User: The target is small ribosomal subunit protein uS19 from Ureaplasma parvum serovar 3: MSRSLKKGAYADPSLLKKVEAANASVSKKPIKTWSRRSQIFPNFVGLTFEVHNGKTFLKVYVTEDMIGHKLGEFAPTRNFKNHTEAKR
The starting design is a 93-residue minibinder: SKYEELFERVIEMGSFVENNFDEPTPEKMTDLLERILDMADKHPEFAKKVRKHIEEFLRKARKAKSQKELEKLLEKFVSEMNELIKEAEALSQ

In silico complex, binder last:
Amino acid sequence: MSRSLKKGAYADPSLLKKVEAANASVSKKPIKTWSRRSQIFPNFVGLTFEVHNGKTFLKVYVTEDMIGHKLGEFAPTRNFKNHTEAKR
Amino acid sequence: SKYEELFERVIEMGSFVENNFDEPTPEKMTDLLERILDMADKHPEFAKKVRKHIEEFLRKARKAKSQKELEKLLEKFVSEMNELIKEAEALSQ
């Protein structure tokens, strides 16, 4: 339960600009970004992001179930396998 | 750890460049930052030096009053990183 939602809702301004542009675009090209700490806002849904994991950019397609989570949660560091409990 | 501290600074750097420069500069900076992260895992003193340079860049860049000043700061940063990369590569031989 996110009791302190008022403090935790954050996205980098540069990422928000790219999201607005992608939503206005017909092609909806993938968004490449370093912004692992940005939380997923509702207007991110349906877009594909390329998020850096410390080695490379990983593609992340955003769905409604992901709202409120940070982008970095879906681009795990190297050696991520089925060992991690976070995404079962 | 030293890698995690650098990672946070590199993300700030990447985000700053994405927000304040037009392509191809953000893409070229992304390429450089990926090299930095890869090397930092193997070279603790390299990671420390890079972190300090990023912190100094961000401090000065946030106070910059013109795009020309930002461009000069970035050019200096890139030159410094290339020198540090050469030094780190020499140590791994």
Where do they meet?

Reply: Around target W34, which binder V10, I11, T30 and L33 contact from helices 1 and 2. Binder E18, D38 and D41 form salt bridges with target K18, K55 and R78, respectively. All structures and binding effects here are computed, not measured.

User: With that design as the baseline, what does Y3->F do?

Reply: It is predicted to bind about equally well, so the baseline stays. With or without its hydroxyl, this helix 1 ring makes no lasting contact with the target.

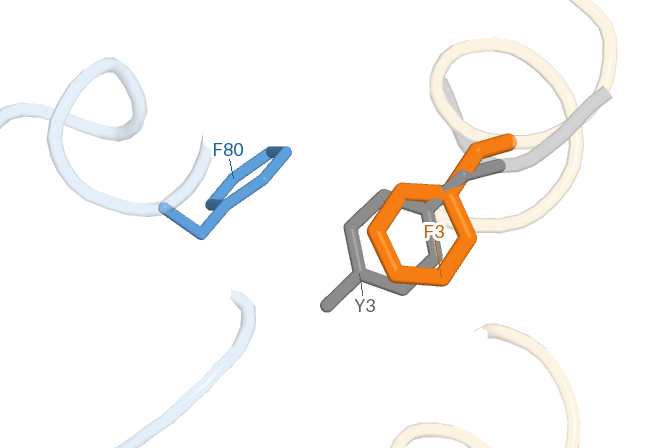
Y3->F near target F80, with the old binder overlaid on the new pose, the old side chain gray, the new one orange and target residues blue. Here and below, any dashes link polar atoms that lie close in one sampled model; some don't hold up in repeat predictions, and the text doesn't count them.

User: And P26->V?

Reply: This candidate is predicted to bind more tightly and becomes the baseline. Neither residue steadily touches the target, so replacing proline may act indirectly through helix 2. Binder E23 gains a salt bridge with target K18, and binder S15 switches its hydrogen bond from target D12 to the W34 backbone.

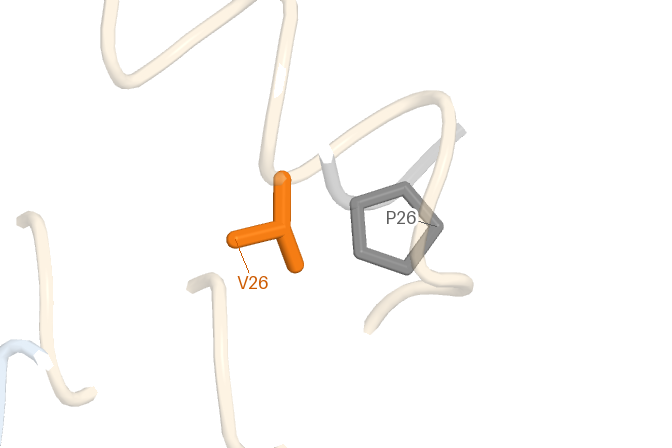
P26->V, with no target residue close enough to draw.

User: What about T30->I?

Reply: It is expected to be a much weaker binder. On helix 2, T30 hydrogen-bonds to target W34 and rests against W34 and F57. Isoleucine is bulkier and lacks the hydroxyl, which may be why no reliable pose emerges.

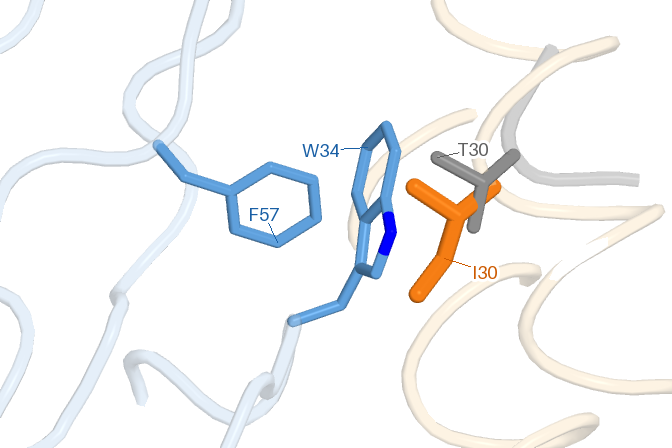
T30->I beside target W34 and F57.

User: How does E18->Q fare?

Reply: It is predicted to bind far worse. From helix 1, E18 forms a salt bridge with target K18 and hydrogen bonds with T33 and the W34 backbone. Glutamine is similar in size but leaves the pose uncertain, suggesting that the charge matters.

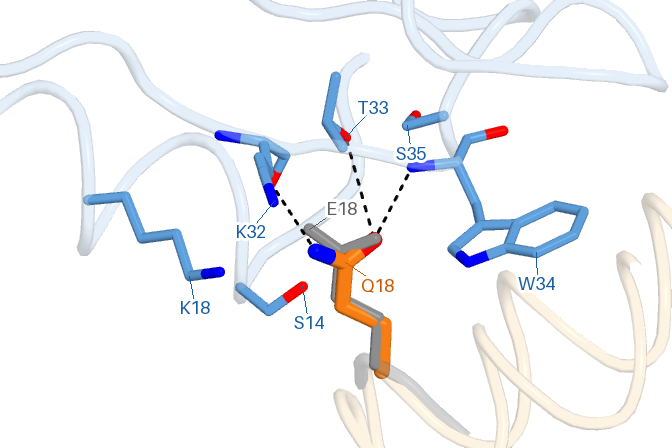
E18->Q with target K18, T33 and W34.

User: What happens with E34->Y?

Reply: The substitution is expected to reduce affinity sharply. Binder E34, on helix 2, lies against target H52 and hydrogen-bonds to it. With tyrosine the binder cannot be placed reliably, perhaps because the ring does not fit.

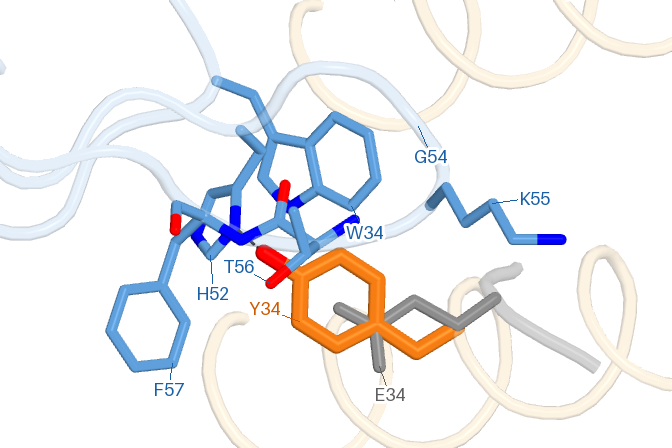
E34->Y near target W34, H52 and F57.

User: And D41->R?

Reply: It is predicted to bind far better, and joins V26 in the baseline. D41, on helix 2, pairs with target K55 in the previous baseline, whereas arginine has no steady partner. Binder F7 and L37 now meet K55, and binder E34 meets target F57, although S15 and E34 lose their hydrogen bonds. Releasing K55 may allow better packing.

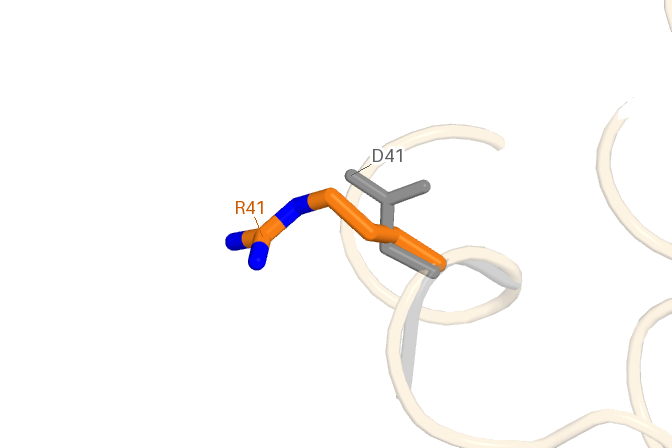
D41->R, with the old binder overlaid on the new pose and no target residue close enough to draw.

User: What does E34->G do?

Reply: This candidate is far inferior by the score. Glycine gives up the contact with target F57 and only grazes W34. The pose shifts, and binder F7 leaves target K55. Both the missing side chain and glycine's flexibility could contribute.

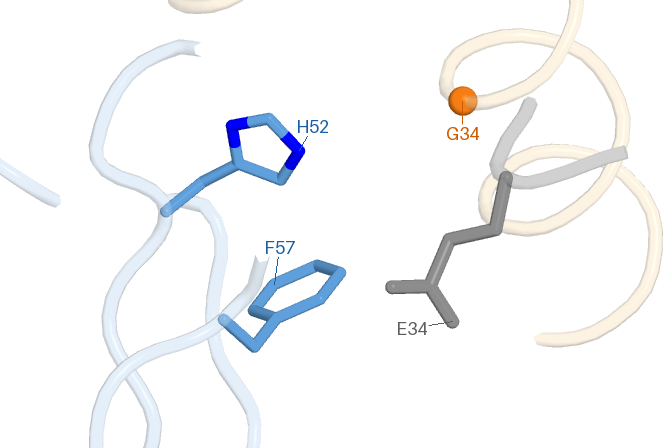
E34->G with target H52 and F57.

User: How about G14->Y?

Reply: It is predicted to bind much more weakly. G14, on helix 1, just brushes target W34, and tyrosine yields no dependable pose. The helix probably passes too close to the target to accommodate a ring.

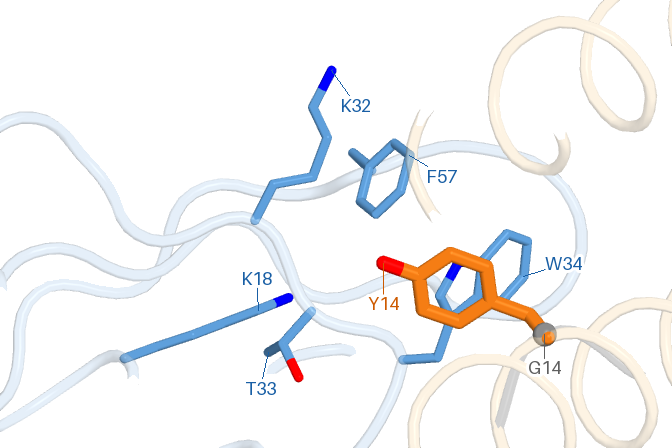
G14->Y overlaid on the earlier pose, near target K32, T33 and W34.

User: And E8->F?

Reply: A large reduction in affinity is expected. E8, on helix 1, has no regular target partner, and phenylalanine hardly reaches target F80. Binder F7 and I11 lose contacts in the target's N53 to K55 loop while other contacts form, so the harm may come from rearrangement.

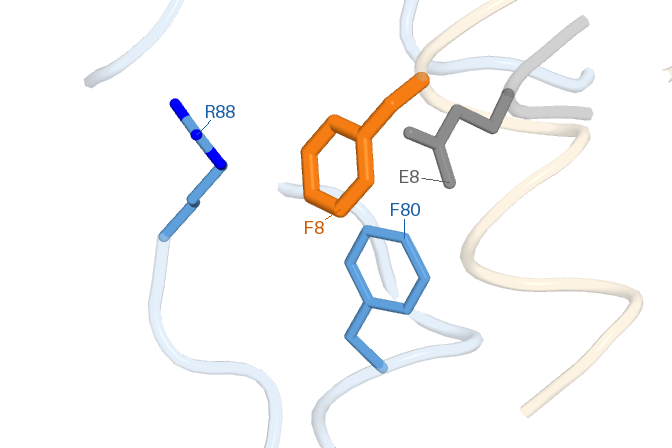
E8->F near target F80 and R88.

User: What comes of E23->H?

Reply: It is expected to be a far weaker binder. Histidine loses the salt bridge from helix 2 to target K18 and finds no replacement. That lysine appears to favor having both binder E18 and E23 nearby.

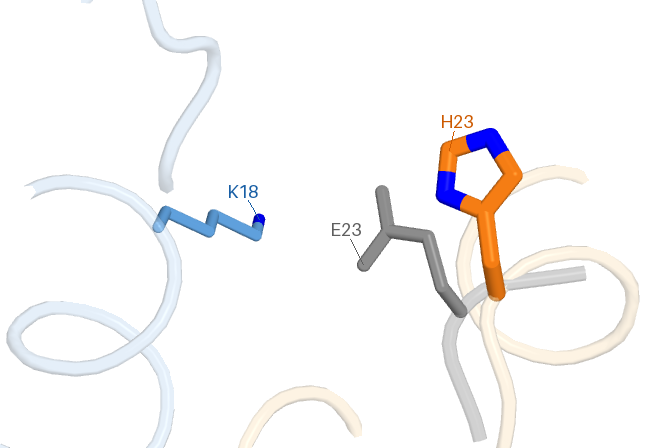
E23->H beside target K18.

User: What about F7->R?

Reply: The candidate is predicted to bind much worse. F7, on helix 1, lies against target G54 and K55. Arginine keeps G54 and hydrogen-bonds to the target's T77 backbone, but both it and binder L37 lose K55. Charge repulsion from that lysine may outweigh the new bond.

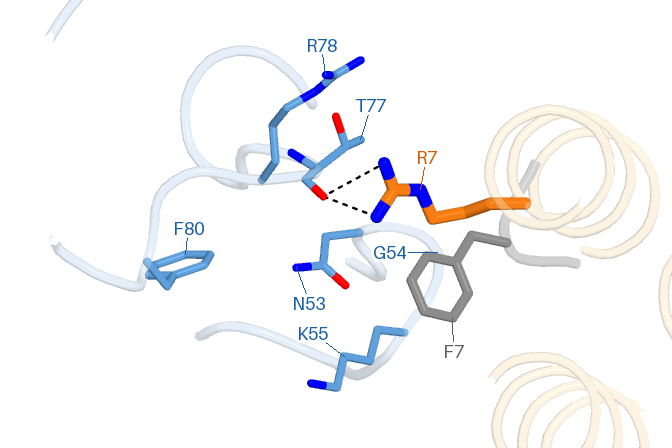
F7->R with target G54, K55 and T77.

User: How does E18->R fare?

Reply: By the score it is greatly inferior. E18 pairs with target K18 and now hydrogen-bonds to T33 and the backbones of W34 and S35. Arginine gives no trustworthy pose, which, as with glutamine, points to a need for negative charge.

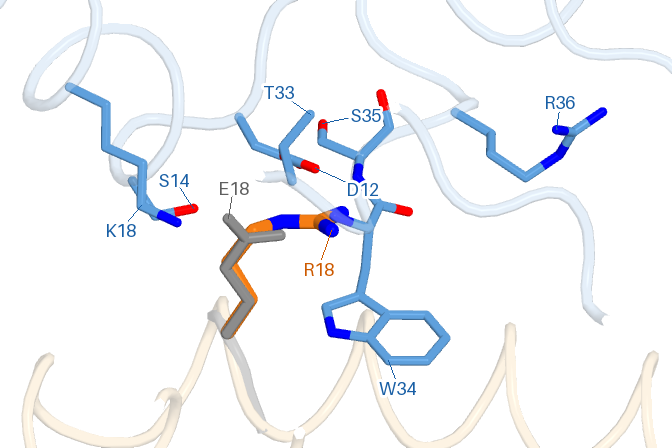
E18->R overlaid on the earlier pose, with target K18, T33, W34 and S35.

User: And L33->A?

Reply: It is predicted to bind far more weakly. Alanine still touches target W34 from helix 2, but binder F7 loses target K55, and binder I11 loses N53 and G54. Leucine's bulk may hold the helices in position.

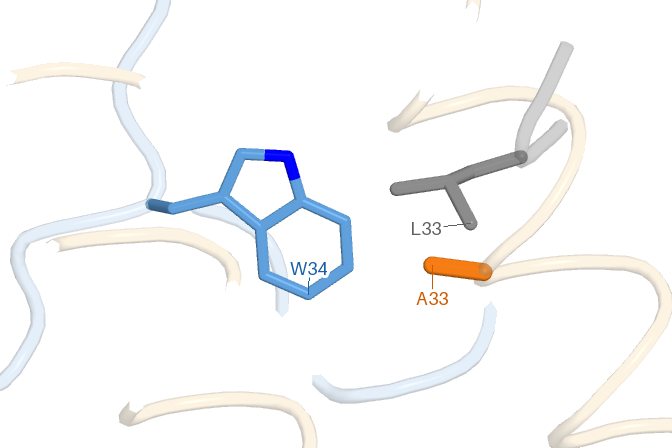
L33->A beside target W34.

User: What does L37->I do?

Reply: It is predicted to bind worse. L37, on helix 2, leans on target K55, while isoleucine only skims G54. Binder E34 trades target F57 for H52, and binder R41 comes near the like-charged K55. Branching closer to the backbone seems to suit this spot poorly.

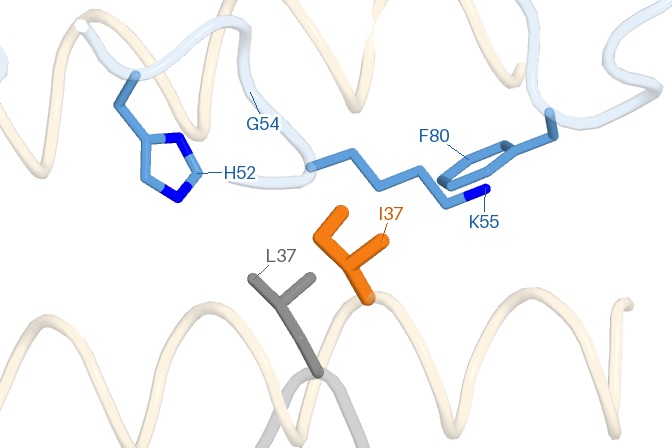
L37->I near target H52, G54 and K55.

User: What about T30->I on the current baseline?

Reply: Again it is expected to reduce affinity greatly. T30 still hydrogen-bonds to target W34 and contacts F57, and isoleucine once more leaves the pose unresolved.

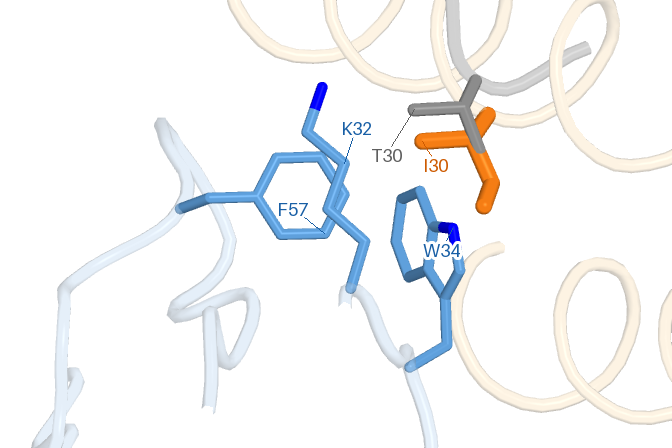
T30->I with target K32, W34 and F57.

User: And F7->N?

Reply: Predicted binding is essentially unchanged, so the baseline keeps F7. Asparagine holds target G54 but not K55, while binder E34 regains its hydrogen bond to target H52, possibly compensating. A ring does not appear essential here.

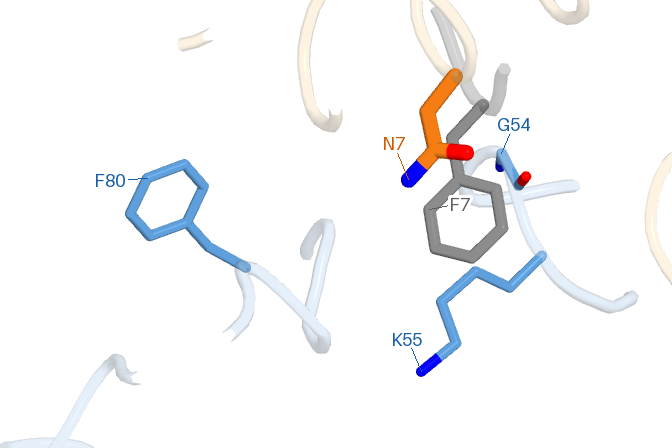
F7->N near target G54, K55 and F80.

User: How does T30->S fare?

Reply: It is expected to be a much weaker binder. Serine keeps the hydrogen bond and packing with target W34 but loses F57, and the contacts of binder F7 and I11 rearrange. Taken with isoleucine, this suggests that threonine's hydroxyl and methyl both matter.

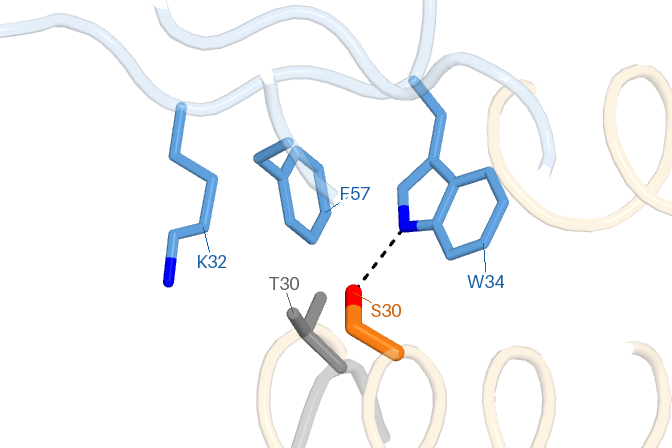
T30->S beside target K32, W34 and F57.

User: Which design is best overall?

Reply: P26->V + D41->R, which has a confidently modelled interface and is predicted to bind far more tightly than the start: SKYEELFERVIEMGSFVENNFDEPTVEKMTDLLERILDMARKHPEFAKKVRKHIEEFLRKARKAKSQKELEKLLEKFVSEMNELIKEAEALSQ

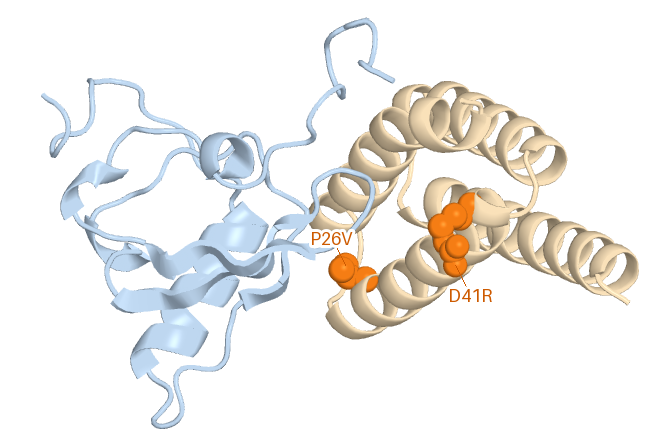
The final complex, with the target pale blue, the binder pale orange and the side chains that differ from the start as orange spheres.

User: What does this target want from a binder?

Reply: The predictions favor surrounding target W34 with binder V10, a full-sized leucine at 33 and threonine at 30, which also meets target F57 alongside binder E34. They favor glutamates at binder 18 and 23 facing target K18. Binder I11, L37 and F7 cover the target's N53 to K55 loop, with asparagine an acceptable alternative at 7. Valine at 26 and arginine at 41 seem to help indirectly.

On the binder, the predictions argue against aromatic rings at 8, 14 or 34, glycine at 34, arginine at 7 and losing either negative charge near target K18. Even conservative substitutions at 30 and 37 are expected to cost affinity.